# Designing a minibinder for a Brevundimonas transcriptional regulator

The target is a helix-turn-helix transcriptional regulator from Brevundimonas.

Target sequence: MSIVAFPEADPEAVRVGERLRLWRERRNVSLEDLARGARIAVARLRRVEAGRERLAPPEVEALGRRLGVPAWALGAPPPAT

Starting binder sequence: SDPLDELSESELRFAARHYERAPDELSRLFGRVIRSALESGGAEEARRGVRALIEENLIGIGPPEELPRDFVRAVRAAIRAAA

Backbone model:
């Protein structure tokens, strides 16, 4: 079930990370190119894909634009204000 | 049951306006499809349009209802944010 379970597993982060990997692979974009295009540090994006960090809302938007998917299809619903 | 059935006609009208203004082309397509369906056939046709766009453009991992449910949540979150 879980890809990797860390002590404080964050199910939402895991789900988003799995979606990120799926879309990146389907678009045939390397992690490095995606990180560059979205202006996110490669090391950070690698941790996000592994489900170990959450994306900030602007990062979800940038990644969605680069991958050609709506932000809601990649990450959690937009945050309340 | 189908998560998209949870969206009322008024929620769908909001979604049309909201997504037509989105920065990405696919979200704008969602908005236009919803608006057109509401004008020609109503809420049920709009729900079918959303499902078709998800199936055509957003094939995901996991249960087939997951992305439709995420769409519902996104619309409702956007409505709350606008309130």
């Amino acid at each position: 079930m879980s890809i990797v379970a860390f002590p404080e597993a964050d199910p939402e982060a895991v789900r988003v990370g799995e979606r990120l990997r799926l879309w990146r692979e389907r678009r045939n974009v390397s992690l490095e190119d995606l990180a560059r295009g979205a202006r996110i540090a490669v090391a950070r994006l690698r941790r996000v894909e592994a489900g170990r960090e959450r994306l900030a809302p602007p990062e979800v938007e940038a990644l969605g634009r680069r991958l050609g998917v709506p932000a809601w299809a990649l990450g959690a619903p937009p945050p309340a204000t | 049951s189908d998560p998209l059935d949870e969206l009322s006609e008024s929620e769908l009208r909001f979604a049309a306006r909201h997504y037509e203004r989105a920065p990405d082309e696919l979200s704008r397509l969602f908005g236009r499809v919803i608006r057109s369906a509401l004008e020609s056939g109503g809420a049920e046709e709009a729900r079918r349009g959303v499902r078709a766009l998800i199936e055509e453009n957003l094939i995901g991992i996991g249960p087939p209802e997951e992305l439709p449910r995420d769409f519902v949540r996104a619309v409702r979150a956007a409505i709350r944010a606008a309130a």

Every structure and binding effect described here is predicted by computation, and none is measured.

1. Problem: The binder's Y19 rests on target W72, and its loop residue L58 lies against target W23, W72 and A73. How is Y19F+L58F predicted to change binding? Solution: It leaves binding about as is. Both phenylalanines keep the same partners, suggesting that the tyrosine hydroxyl is dispensable and a ring at 58 adds little. The starting design remains the running best.

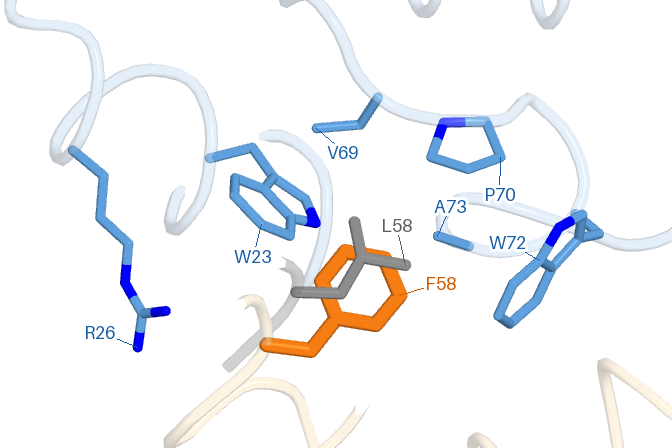
L58F beside target W23, W72 and A73, with the old side chain gray, the new one orange and target residues blue. Each close-up shows one of several predicted models, with close polar atoms joined by dashes; the description keeps to bonds found in a majority of the models.

2. Problem: Binder D24, in a loop, grazes target P70, while A74 in helix 4 sits against target W72. Is D24M+A74K predicted to bind more strongly? Solution: No, it appears to bind far more weakly and is dropped. The binder cannot be placed reliably. One plausible cause is that a long, charged lysine does not fit where alanine meets the tryptophan ring.

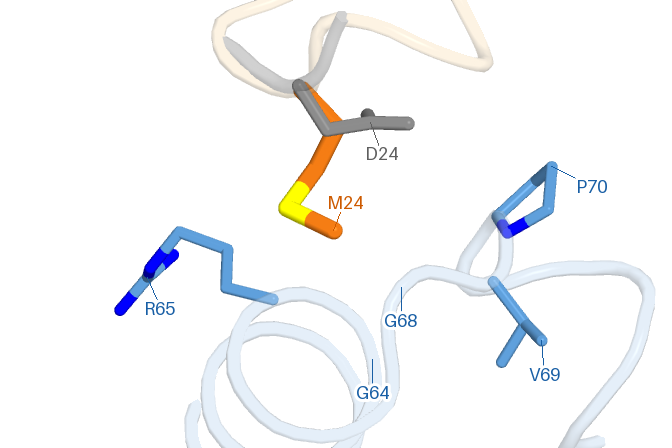
D24M, overlaid on the earlier design's pose, near target G68, V69 and P70.

3. Problem: Binder Y19 contacts target W72, I61 contacts target L22, E66 forms a salt bridge with target R19, and A81 brushes target T81. Describe the predicted binding consequence of Y19I+I61V+E66P+A81V. Solution: Decline. The drop is large, no dependable complex emerges, and nothing is kept. Proline at 66 removes a charge partner for target R19 and may disturb helix 4, although any of the four mutations could contribute.

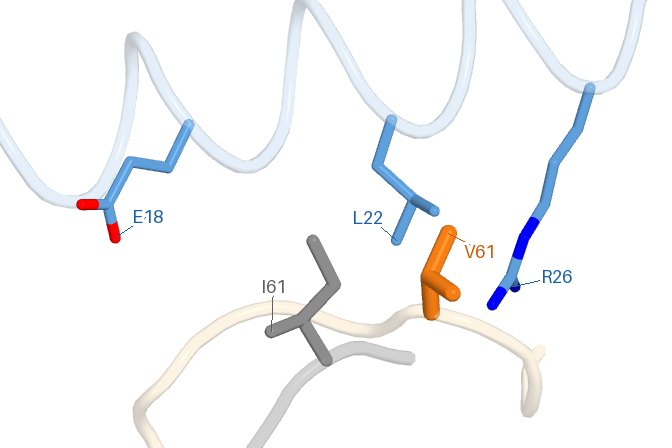
I61V, overlaid on the earlier design's pose, near target E18, L22 and R26.

4. Problem: Binder S27 in helix 2 just reaches target P70, and I54 in helix 3 leans on target W72. Where does S27V+I54V land in predicted binding relative to the running best? Solution: Far below it, so the start stands. The binding geometry is uncertain. A branched valine may crowd position 27, or the shorter side chain at 54 may loosen the packing.

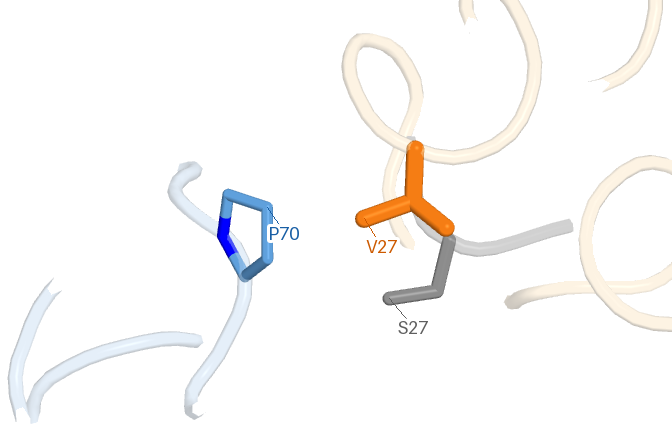
S27V beside target P70.

5. Problem: In binder helix 4, L67 touches target W72 and A73, and R73 lies near the like-charged target R15. Explain briefly how L67W+R73V changes modelled binding. Solution: It leaves binding much the same and is not adopted. W67 adds a contact with target R19, and V73 removes the charge repulsion, but binder I54 and L58 lose target W72 and A73 respectively. Gains and losses may cancel.

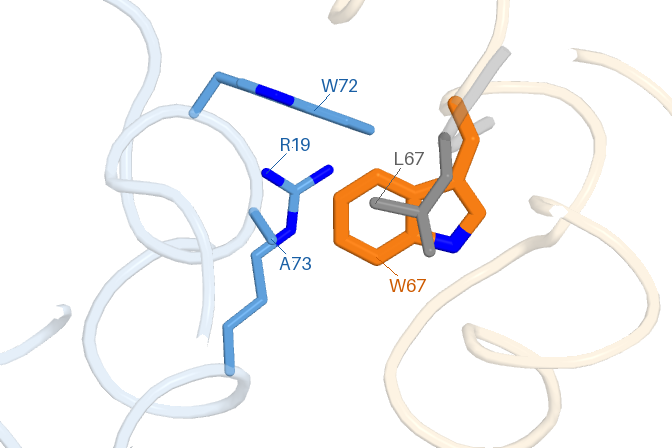
L67W beside target R19, W72 and A73.

6. Problem: Binder A37 in helix 2 has no lasting target contact, while the backbone of loop residue I59 hydrogen-bonds to target R26. Is A37S+I59P predicted to bind more strongly? Solution: Yes, it appears to, and it becomes the running best. P59 keeps the hydrogen bond and S37 stays out of contact, so contacts do not explain the gain. Proline may hold the loop in a useful shape, but its effect is not isolated.

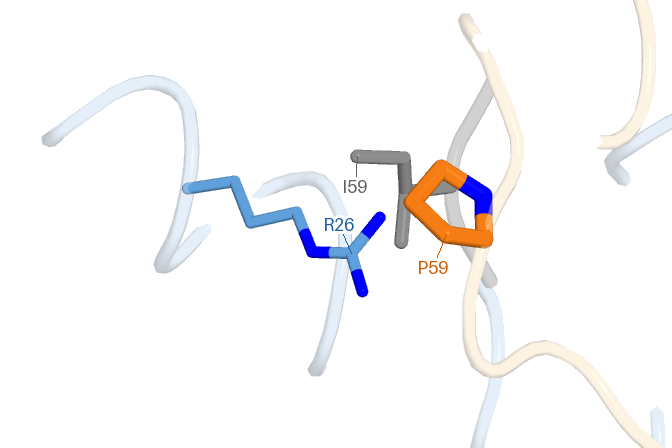
I59P beside target R26.

7. Problem: Neither G31 in binder helix 2 nor P68 in binder helix 4 touches the target consistently. What verdict describes the predicted binding consequence of G31A+P68R? Solution: Improvement. Both mutations carry forward. Neither new residue engages the target, but binder D24 now settles against target G68, V69 and P70, while some hydrophobic contacts elsewhere lapse. Replacing glycine and proline with helix-favoring residues may steady the fold.

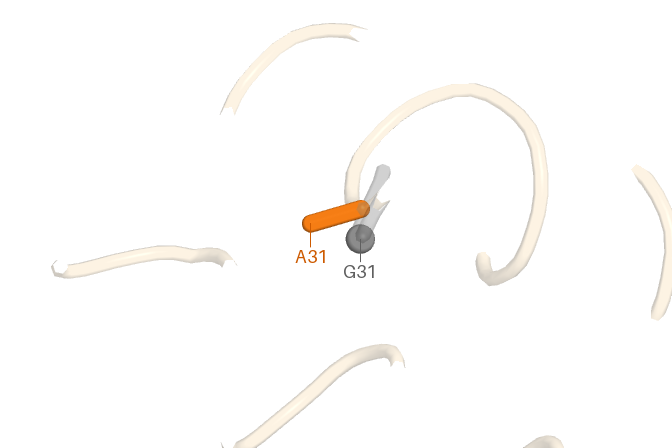
G31A, with no target residue near enough to draw.

8. Problem: Binder S27 skims target P70, and D70 in helix 4 forms salt bridges with target R15 and R19. Where is S27L+D70Q predicted to land relative to the running best? Solution: Far below it, and it is discarded. No trustworthy binding arrangement is found. Neutral glutamine cannot replace the salt bridges, and another setback involving a larger residue at 27 hints at limited room there.

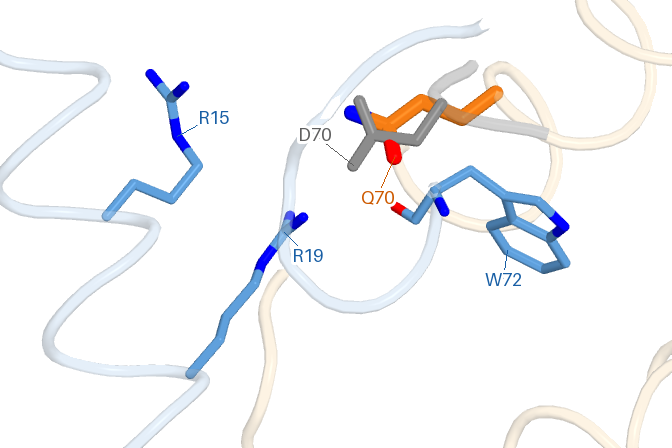
D70Q beside target R15, R19 and W72.

9. Problem: In the binder's loops, D24 lies along target G68, V69 and P70, and I61 now meets target R19, W23 and R26. How is D24N+I61V expected to change binding? Solution: It erodes binding, so the running best holds. N24 keeps the same neighbors, while V61 trades target R26 for L22. Valine may fill that patch less well, though the charge lost at 24 could also matter.

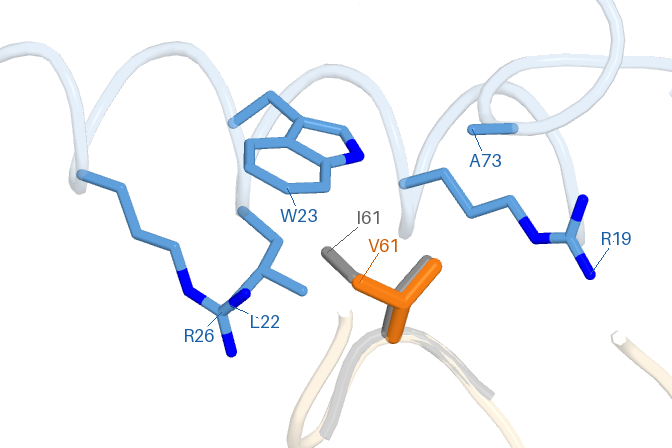
I61V beside target R19, L22, W23 and R26.

10. Problem: The binder's loop residue G60 lightly touches target L22 and R26, and F71 in helix 4 presses on target W72. Is G60E+F71Y predicted to bind more strongly? Solution: No, it appears to bind much more weakly and is set aside. Y71 stays on target W72 and E60 gains a salt bridge to target R26, but that arginine loses its hydrogen bond to binder P59 and its contact with I61. The loop may need glycine's backbone freedom, or the new hydroxyl may be costly to bury.

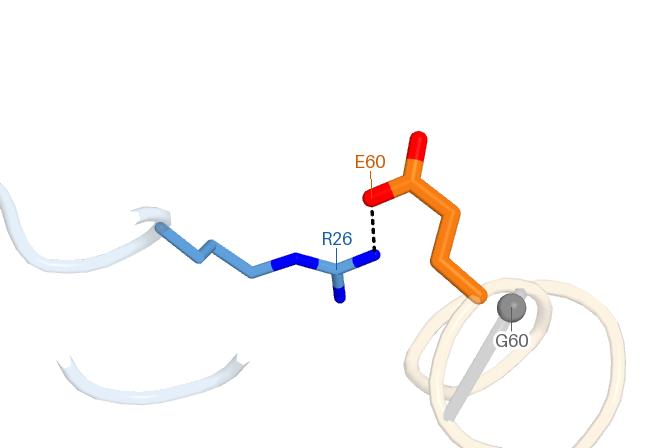
G60E beside target R26.

11. Problem: Binder D24 contacts target G68, V69 and P70, and N57 in helix 3 grazes target W23 and R26. Binder L29 and I79 have no steady target partners. Describe the predicted binding consequence of D24M+L29E+N57L+I79V. Solution: Improvement. All four mutations join the running best, with their own contacts essentially unchanged. Binder D70 gains target W72 and loses R15, while binder Y19 and I54 ease away from that tryptophan. Methionine may suit its nonpolar patch better than aspartate, though it cannot take sole credit. Its presence here also points toward A74K as the trouble in design 2.

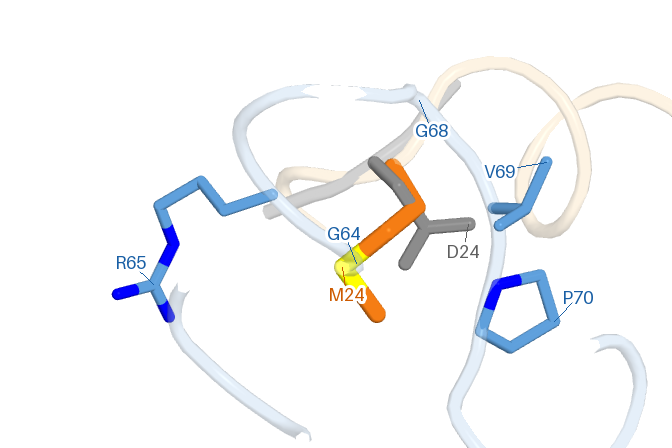
D24M beside target G68, V69 and P70.

12. Problem: Binder E66 and D70 both form salt bridges with target R19, and D70 also touches target W72. Binder L57 brushes target W23 and R26, and R73 rests on target P78. Where does L57F+E66Y+D70N+R73M land in predicted binding? Solution: Far below the running best, which stays. Y66 hydrogen-bonds to target R19 and N70 to the backbone of target W72. M73 meets target P77, and F57 remains peripheral. Both salt bridges are gone, and neutral hydrogen bonds are probably poor substitutes.

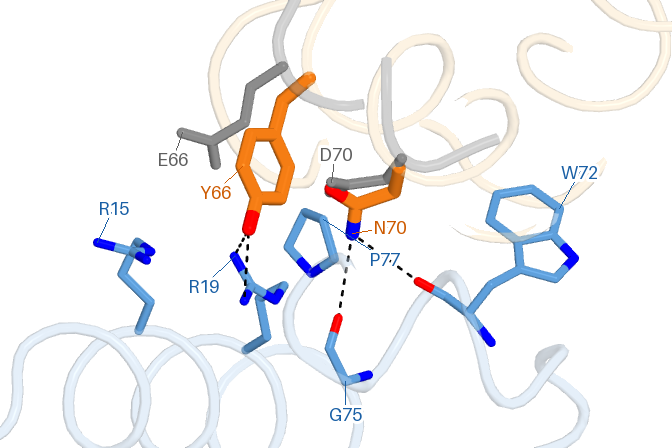
D70N and E66Y beside target R15, R19 and W72.

13. Problem: Binder L26 in helix 2 nestles among target W23, V69 and P70, and shares a backbone hydrogen bond with target G68. Binder F71 contacts target W72. Explain briefly what L26Y+F71W does to computed binding. Solution: It erodes binding severely and is not kept. W71 still reaches target W72, but Y26 retains only target P70 and loses the hydrogen bond. The larger rings probably overfill closely fitted sites.

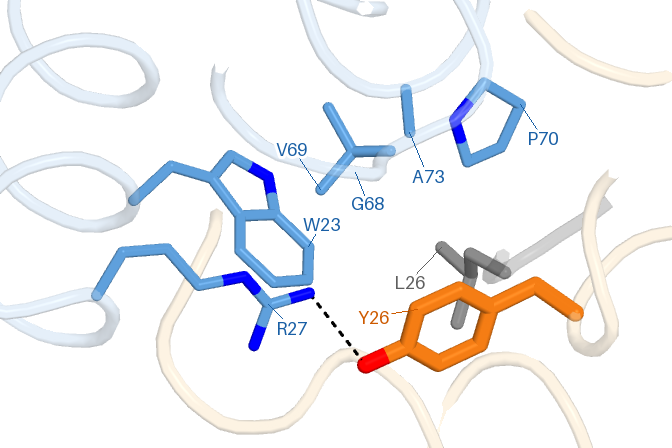
L26Y beside target W23, G68, V69 and P70.

14. Problem: Binder Y19 in helix 1 now only skims target W72, and M24 covers target G68, V69 and P70. Is Y19W+M24I predicted to bind more strongly? Solution: No, it appears to bind more weakly, and the running best is unchanged. W19 reaches target W72 and I24 shifts from target P70 to R65, while binder P23, D70 and A77 lose packing contacts. Added bulk at 19 or branching at 24 may nudge the binder out of position.

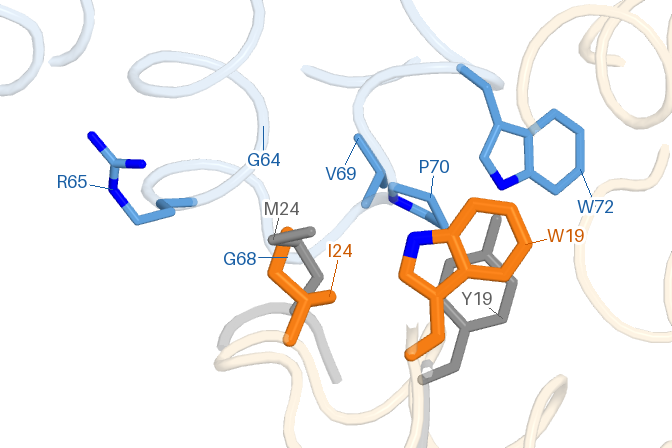
M24I and Y19W beside target R65, G68, V69, P70 and W72.

15. Problem: Binder M24 lies on the target loop from G68 to P70, and R73 touches target P78. What verdict describes the predicted binding consequence of M24R+R73P? Solution: Decline. It is a steep one, leaving no credible docked structure, and both mutations are dropped. Proline within helix 4 probably breaks its backbone hydrogen bonding, and arginine may suit the nonpolar loop poorly.

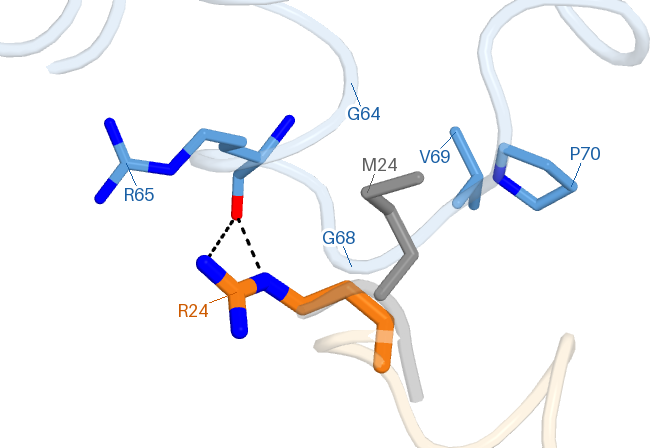
M24R beside target R65, G68, V69 and P70.

16. Problem: Binder I54 makes glancing contact with target W72, as does A81, late in helix 4, with target T81. Where is I54T+A81L predicted to land relative to the running best? Solution: Below it, so neither mutation is kept. T54 has no stable target contact, L81 only grazes target P79, and binder L58 loses target W72. A smaller, polar residue at 54 may weaken the support for the neighboring loop.

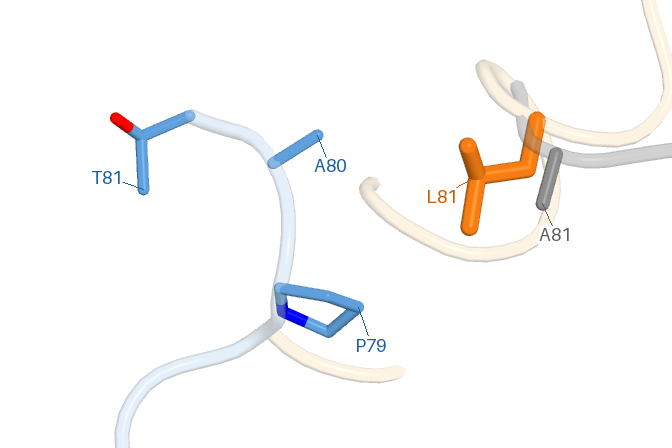
A81L beside target P79, A80 and T81.

Design 11 is the best overall, carrying D24M+L29E+G31A+A37S+N57L+I59P+P68R+I79V. It is predicted to bind far better than the start, and its interface is modelled with confidence.

Final binder sequence: SDPLDELSESELRFAARHYERAPMELSREFARVIRSSLESGGAEEARRGVRALIEELLPGIGPPEELRRDFVRAVRAAVRAAA

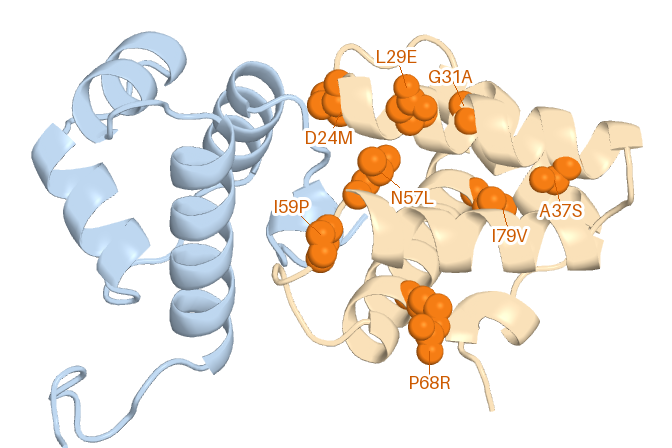
The final complex, with the target pale blue, the binder pale orange and side chains that differ from the start as orange spheres.

What does this target want from a binder? The predictions favor a close hydrophobic fit around target W72, supplied by binder F30, L58, F71 and the small A74. Along target G68 to P70, they favor a flexible, nonpolar methionine at binder position 24 and a leucine at 26 that preserves the backbone hydrogen bond. They also favor acidic residues at 66 and 70 facing target R19, and a P59, G60, I61 loop that offers target R26 both a backbone hydrogen bond and nonpolar contact.

Because every design changes several residues, the cautions are inferences. The predictions argue against neutralizing the binder's acidic pair, putting proline at 66 or 73, enlarging residues 26, 27, 60, 71 or 74, and shrinking 54 or 61. On this surface, they favor preserving the existing fit over adding a contact that disturbs it.